# Shaping a minibinder for a thioredoxin-like fold

A leucine flanked by prolines sits on a loop in the middle of the site studied here. It belongs to the target, a thioredoxin-like fold domain-containing protein from Actinomycetota, and the binder is an 80-residue miniprotein. All structures and binding effects described here come from computation, not from experiment.

Target: MVDVLVVTSPACHLCEDALEALGELAPAYSLTVREIPIGSVEGQAAFERFRPPLPPFVIIDGELFSSGRLPRKKLRKHLERAKAVV

Starting binder: SSSNMTEEEALAIMQKLLDEWHDEKYGNDEDNDEIMKKTPAEVYAEFKAYAQEKVPADEAKIIARVFRKYYFGFYGGDDG

Predicted structure:
């Protein structure tokens, strides 16, 4: 089970793209995806902790994975490697 | 003149410019390596400069403010 946290901003097409991609991958890779707004208490805490450069912030298993456009190819490779480690 | 651009209108323009800027500057950054080296302040400065090149100066100021406010939460929206 892979925990994915997505921190989003208003009026953010990159955020919508990231959520769409993660939704498509979730069944195949057993993802638990949560979305929180940047303006929330948890969102600001994530921003302060990781200081990522641009929304969306994608955090996988508690570590910053990407910021801005979700790198779909890199993500798929990451999930394939996690799936192979049993 | 005083700005007549609503915050909603500014968000829409900001979103369009951000998409264009991101594609131009980081469209080839498929692994997310180049942008991940940047700080929020550096990205803000890059986007602000881009907006200044694309729209009138008074609009660019509003768009940069909206970007900073909504994308980084610098308007106090975390008070519960």
């Amino acid at each position: 089970m892979v925990d994915v946290l997505v921190v989003t901003s208003p009026a953010c097409h990159l955020c919508e793209d990231a959520l769409e991609a993660l939704g498509e991958l979730a069944p195949a890779y057993s993802l638990t995806v949560r979305e929180i707004p940047i303006g929330s208490v948890e969102g600001q805490a994530a921003f302060e902790r990781f200081r990522p450069p641009l929304p969306p912030f994608v955090i996988i298993d508690g570590e910053l994975f990407s910021s801005g456009r979700l790198p779909r190819k890199k993500l798929r490779k990451h999930l394939e490697r996690a799936k192979a480690v049993v | 003149s005083s700005s007549n651009m609503t915050e909603e209108e500014a968000l829409a323009i900001m979103q369009k410019l951000l998409d264009e800027w991101h594609d131009e500057k980081y469209g080839n950054d498929e692994d997310n390596d180049e942008i991940m080296k940047k700080t929020p302040a550096e990205v803000y400065a890059e986007f602000k400069a881009y907006a200044q090149e694309k729209v009138p100066a008074d609009e660019a100021k509003i768009i940069a403010r909206v970007f900073r406010k909504y994308y980084f939460g610098f308007y106090g929206g975390d008070d519960g």

The target's leucine is Leu54. Around it lie the stretch from Ser9 to Leu14, a helix bearing Gln44 and Phe47, a strand from Leu64 to Ser67, and basic residues including Arg51, Arg69 and Lys74. Every swap is in the binder, and each variant is compared with the current lead, which at first is the starting design.

## 1. What do I35F and Y71L do together?

The pair is predicted to leave binding about the same, so the starting design stays. In the binder's second helix, Phe35 keeps isoleucine's contacts with the target's Pro53 and Leu54 and also reaches Ser67. On the binder's final loop, Leu71 gives up tyrosine's contacts with the target's Ser9, Ala11, Cys12 and Pro55, hydrogen bonds included, and meets Leu54 instead. Gains and losses may cancel.

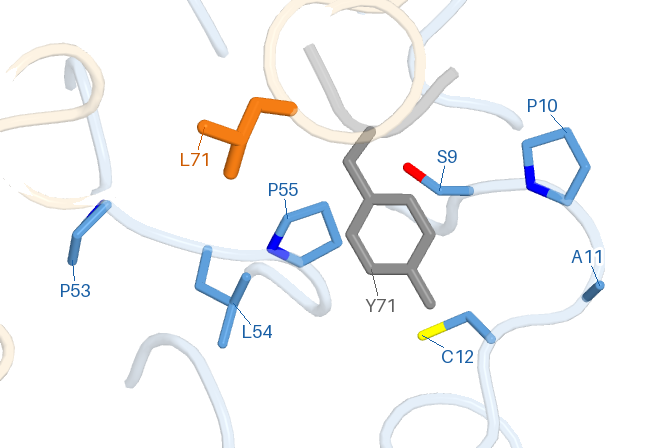
Y71L beside the target's Ser9 to Cys12 and Pro53 to Pro55, with the old side chain gray, the new one orange and target residues blue. Only one of the repeated predictions is pictured each time, with dashes for its possible hydrogen bonds; the text counts only contacts that most of the models share.

## 2. How do Q15A and D78P affect the complex?

They are predicted to stabilize the complex, and both carry forward in the current lead. In the binder's first helix, Gln15 hydrogen-bonds to the target's Ala11 and His13, whereas Ala15 simply rests against Ala11. Near the binder's end, Asp78 has no lasting contact, but Pro78 makes a backbone hydrogen bond to the target's Arg51. Proline may steady that tail, though neither swap can be credited separately.

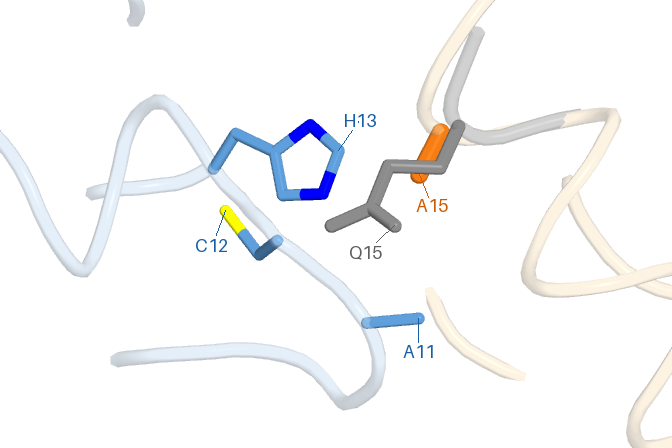
Q15A next to the target's Ala11, Cys12 and His13.

## 3. What follows from N32H?

This swap is expected to reduce affinity and is dropped. The binder's Asn32, on a loop, only grazes the target's Pro71, while histidine lies against both Pro71 and Ser66. Nearby, however, the binder's Glu30 loses its hold on the target's Arg72 and Lys73. The ring may gain its contacts by displacing the loop.

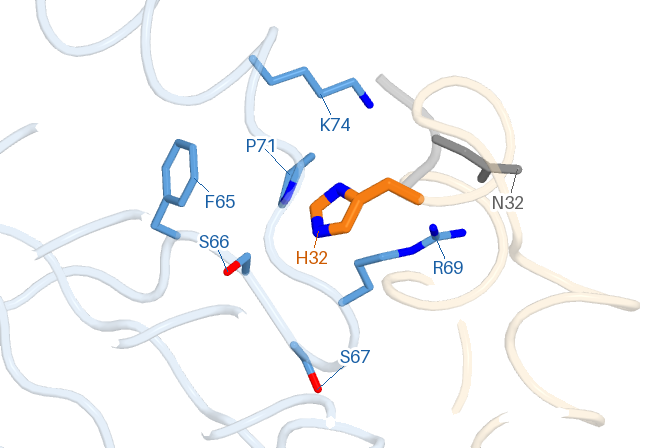
N32H among the target's Phe65, Ser66, Ser67, Arg69, Pro71 and Lys74.

## 4. How does P40K fare?

P40K is predicted to weaken binding, leaving the current lead in place. Pro40, in the binder's third helix, nestles against the target's Phe47, Arg51 and Pro53. Lysine loses the Arg51 contact, and the binder's Phe74 also leaves the target's Gly39 and Gln44. A flexible chain probably fills this spot less well than a compact ring.

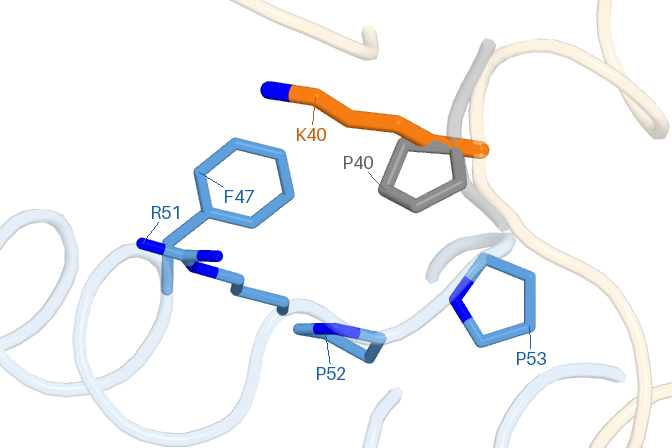
P40K facing the target's Phe47, Arg51, Pro52 and Pro53.

## 5. What is the effect of I35T?

A large destabilization of the complex is predicted, and the swap is discarded. Threonine still touches the target's Pro53 and Leu54, as isoleucine does, but it is smaller and brings a hydroxyl to a nonpolar surface. Poorer hydrophobic burial is the likely cost. Farther off, the binder's His22 loses a hydrogen bond to the backbone of the target's Arg69.

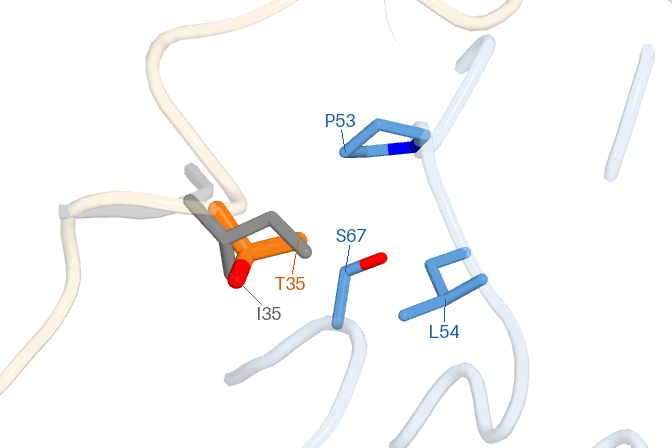
I35T beside the target's Pro53, Leu54 and Ser67.

## 6. What happens with D31G and F74G?

The two glycines are expected to reduce affinity, so neither is kept. The binder's Asp31 touches the target's Lys73, hydrogen-bonds to the Lys74 backbone and forms a salt bridge with Lys77. On another binder loop, Phe74 covers the target's Gly39 and Gln44. Neither glycine holds a steady contact. Lost side chains and looser loops could both matter, and the cost cannot be divided between the swaps.

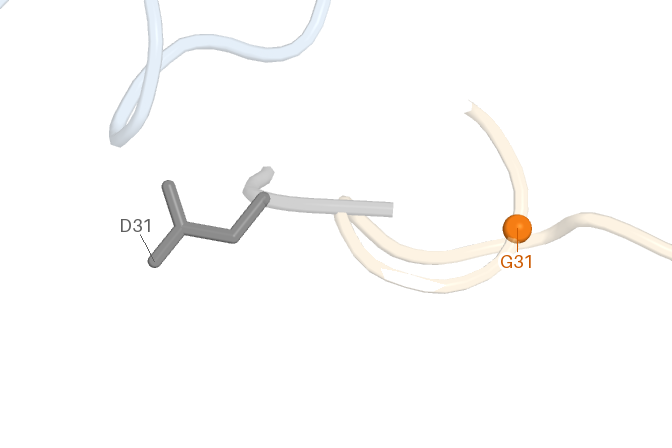
D31G, with the old binder laid onto the new pose and no target residue near enough to be drawn.

## 7. What does F67L do?

It is predicted to destabilize the complex and is set aside. Phe67 extends from the binder's fourth helix to the target's Leu54, while leucine makes no lasting contact with the target. Both side chains are hydrophobic, so the ring's size and reach seem to be what counts.

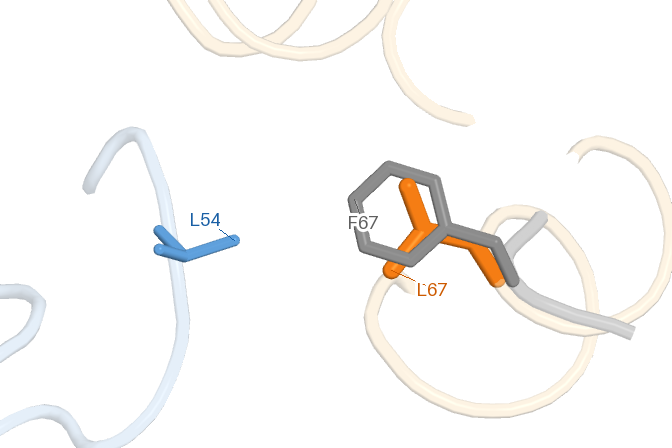
F67L near the target's Leu54.

## 8. How does P40E compare?

Weaker binding is predicted, and the binder keeps Pro40. Glutamate retains proline's contacts with the target's Phe47 and Pro53 and forms a salt bridge with Arg51, but the binder's Glu30 comes away from the target's Arg72 and Lys73. Since both charges fare worse here, proline's shape and rigidity probably matter more than charge pairing.

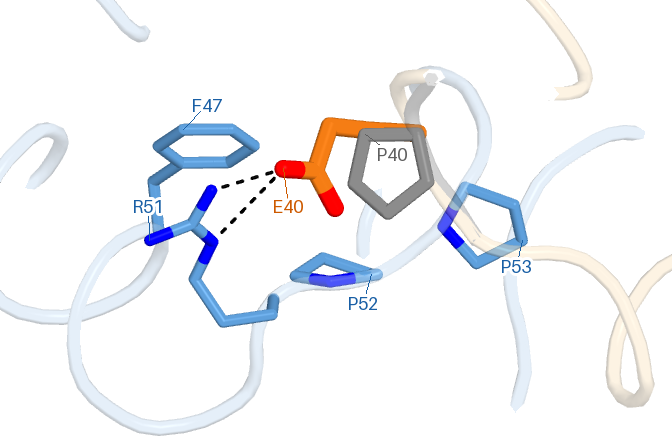
P40E with the target's Phe47, Arg51, Pro52 and Pro53.

## 9. What comes of Y70H?

Y70H is expected to enhance affinity and joins Q15A and D78P in the current lead. In the binder's fourth helix, histidine does what tyrosine does, resting on the target's Pro10 and making a backbone hydrogen bond to Ser9. Nearby, the binder's Phe72 regains a backbone hydrogen bond to the target's Gln44. The smaller ring may let the following loop settle, but its own contacts do not explain the gain.

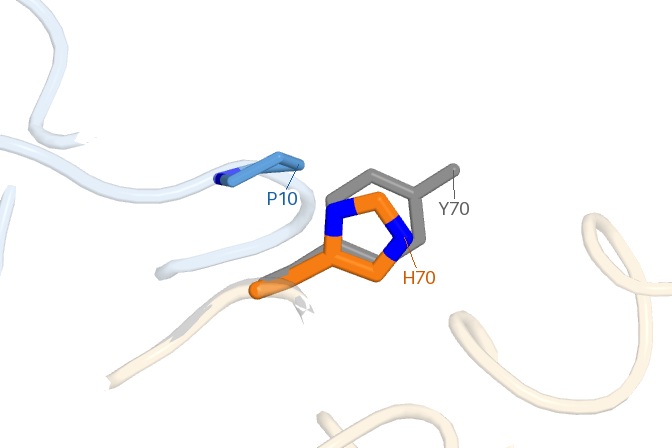
Y70H next to the target's Pro10.

## 10. What do H22F and G73P change?

Predicted affinity hardly moves, and the current lead stands. In the binder's first helix, Phe22 keeps histidine's contacts with the target's Leu14 and Arg69 and adds Leu54 and Gly68. The binder's Gly73 only brushes the target, whereas Pro73 meets Ile38 and makes a backbone hydrogen bond to Gln44. The binder's Phe72 loses its own bond to Gln44, so part of the apparent gain is an exchange.

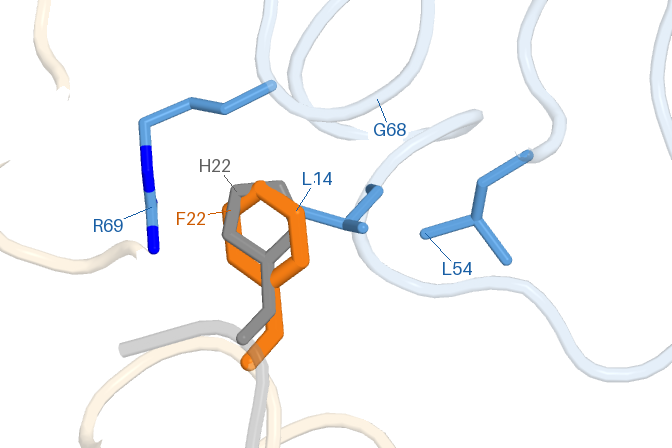
H22F among the target's Leu14, Leu54, Gly68 and Arg69.

## 11. How do N32H and I35F act in combination?

Together they are predicted to weaken binding sharply, and both are dropped. Unlike the lightly engaged asparagine, His32 lies against the target's Ser66 and Pro71 and hydrogen-bonds to the Ser67 backbone. Phe35 adds Ser67 to isoleucine's contacts. The pose shifts, and the binder's Ala15, Asp19 and His22 lose the target's Ala11, His13 and Leu14, respectively. Two larger rings near the same strand may push the binder out of place.

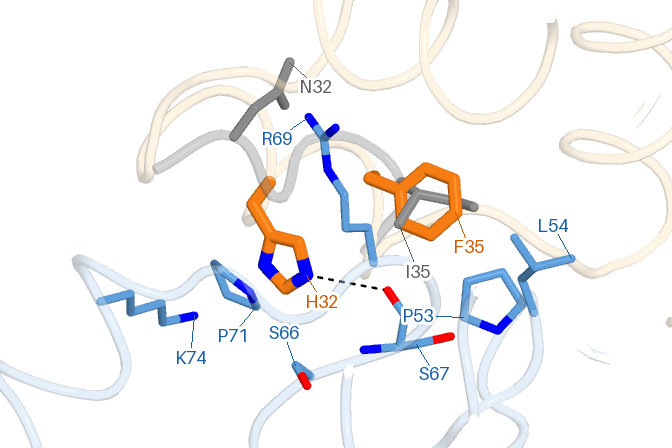
I35F and N32H near the target's Pro53, Leu54, Ser66, Ser67, Arg69, Pro71 and Lys74.

## 12. What results from E8A with G73P?

No clear change in binding is predicted, so neither swap is adopted. Position 8, in the binder's first helix, has no steady target contact as glutamate or alanine. Pro73 again reaches the target's Ile38 and bonds to Gln44, while the binder's Phe72 loses both Gln44 and Phe47. Neighboring loop residues appear to trade contacts.

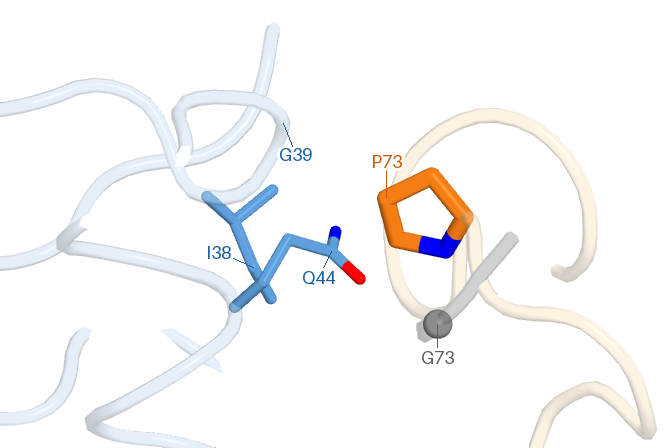
G73P by the target's Ile38, Gly39 and Gln44, with the old binder laid onto the new pose.

## 13. What happens when D19V accompanies I35F?

Affinity is expected to fall steeply, and the current lead is unchanged. Asp19, in the binder's first helix, touches and hydrogen-bonds to the target's His13, but valine only skims Leu14 and Arg69. Phe35 again adds Ser67, and the pose shifts, separating the binder's Pro40 from the target's Phe47. Phe35 also appears in the neutral first variant, so it cannot simply be assigned the blame.

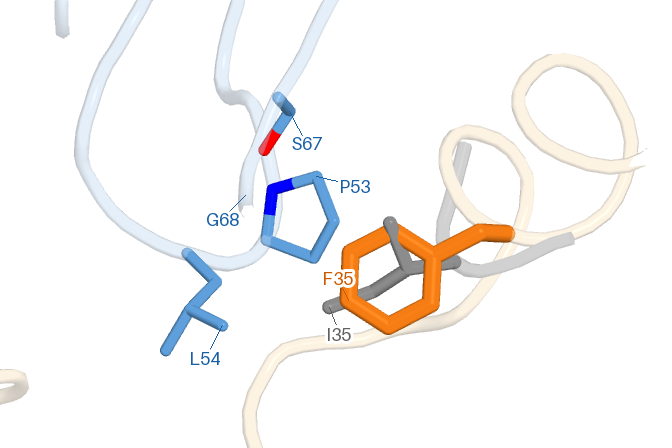
I35F alongside the target's Pro53, Leu54, Ser67 and Gly68.

## 14. How do A15V and F72W fare?

This pair is predicted to destabilize the complex greatly and is not kept. Val15 adds the target's His13 to alanine's contact with Ala11. Trp72, like phenylalanine, lies against the target's Phe47 and makes a backbone hydrogen bond to Gln44. Elsewhere, the binder's Tyr71, Phe74 and Pro78 lose links to the target's Pro10, Gly39 and Arg51, respectively. Added bulk may disturb the final loop, though either swap could be responsible.

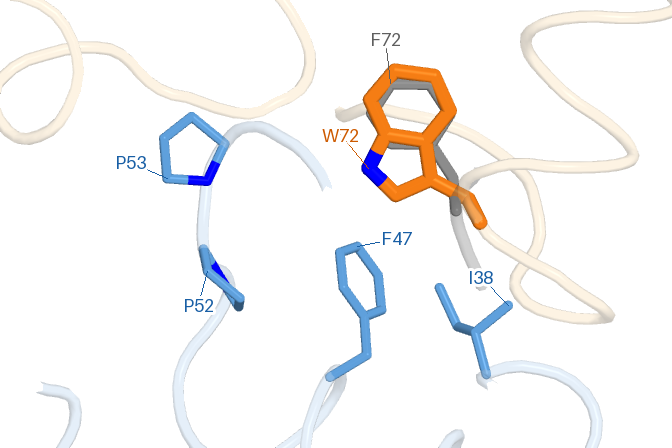
F72W amid the target's Ile38, Phe47, Pro52 and Pro53.

## 15. What does D19V do alone?

By itself, D19V is predicted to weaken binding by a large margin, so Asp19 stays. Valine cannot make aspartate's hydrogen bond to the target's His13 and only grazes His13 and Leu14. The binder's Ala15, His22 and Ile35 also lose the target's Ala11, Leu14 and Pro53, respectively. Asp19 therefore seems to anchor the first helix, and its loss could account for much of the drop in variant 13.

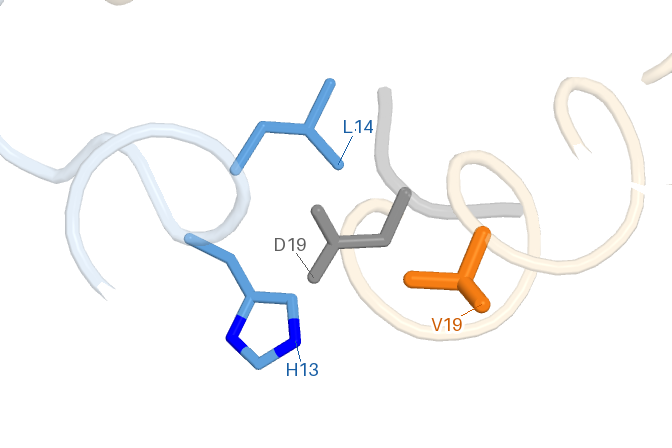
D19V opposite the target's His13 and Leu14.

## 16. What is the effect of M36L?

The swap is expected to reduce affinity and is left out. From the binder's second helix, Met36 stretches along the target's Leu64, Ser66 and Ser67. The shorter, branched leucine keeps the serines but misses Leu64, suggesting that this strand suits a long, flexible hydrophobic chain.

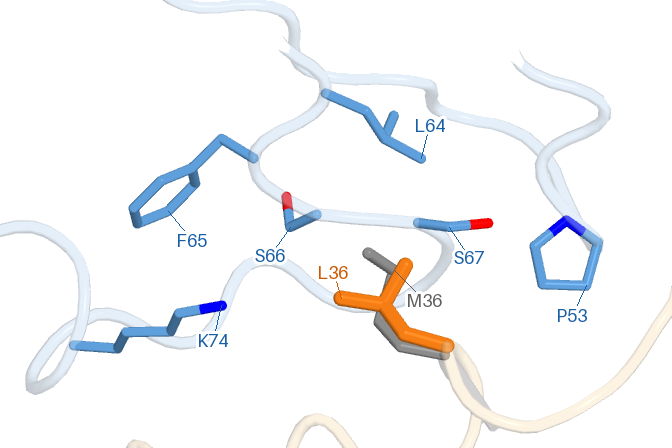
M36L near the target's Pro53, Leu64, Phe65, Ser66, Ser67 and Lys74.

## The resulting design

Variant 9 is the best overall, carrying Q15A, Y70H and D78P. It is predicted to bind far more strongly than the starting design, and its interface is modelled with confidence.

Final binder: SSSNMTEEEALAIMAKLLDEWHDEKYGNDEDNDEIMKKTPAEVYAEFKAYAQEKVPADEAKIIARVFRKHYFGFYGGPDG

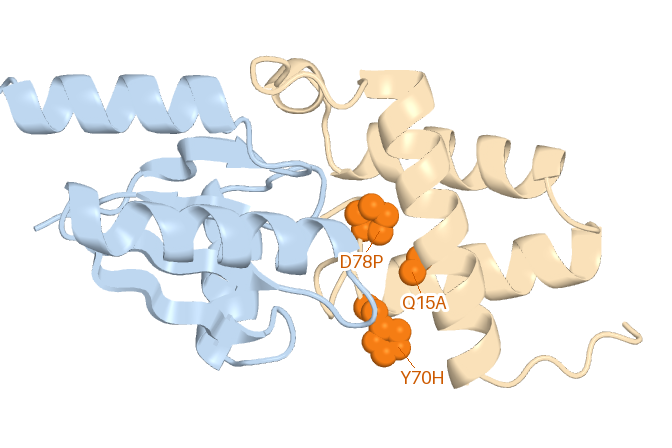
The whole final complex, with the target pale blue, the binder pale orange and the side chains that differ from the start as orange spheres.

## What this target wants from a binder

The predictions favor hydrophobic cover for the target's Pro53 and Leu54, supplied by the binder's Leu18, Ile35, Val43 and Phe67. Isoleucine suits position 35, and position 67 seems to need an aromatic ring's reach. On either side, they favor a compact Pro40 against the target's Phe47 and Arg51, and a long Met36 extending to Leu64.

At the rim, the models favor the binder's Asp19 as a hydrogen-bonding partner for the target's His13, and His70 against Pro10. Ala15 and Pro78 are favored as a pair. In the final model, the binder's Tyr71, Phe72 and Phe74 span the target's Ser9 loop and Gln44 helix, while the acidic Asp23, Glu30, Asp31 and Asp33 meet the target's basic patch from Arg69 to Lys74.

The predictions argue against valine at binder position 19, histidine at 32, threonine at 35, leucine at 36 or 67, and either charge at 40. They also disfavor glycines at 31 and 74 together, and added bulk at 15 and 72 together. A new local contact is worth seeking only if the rest of the interface stays seated.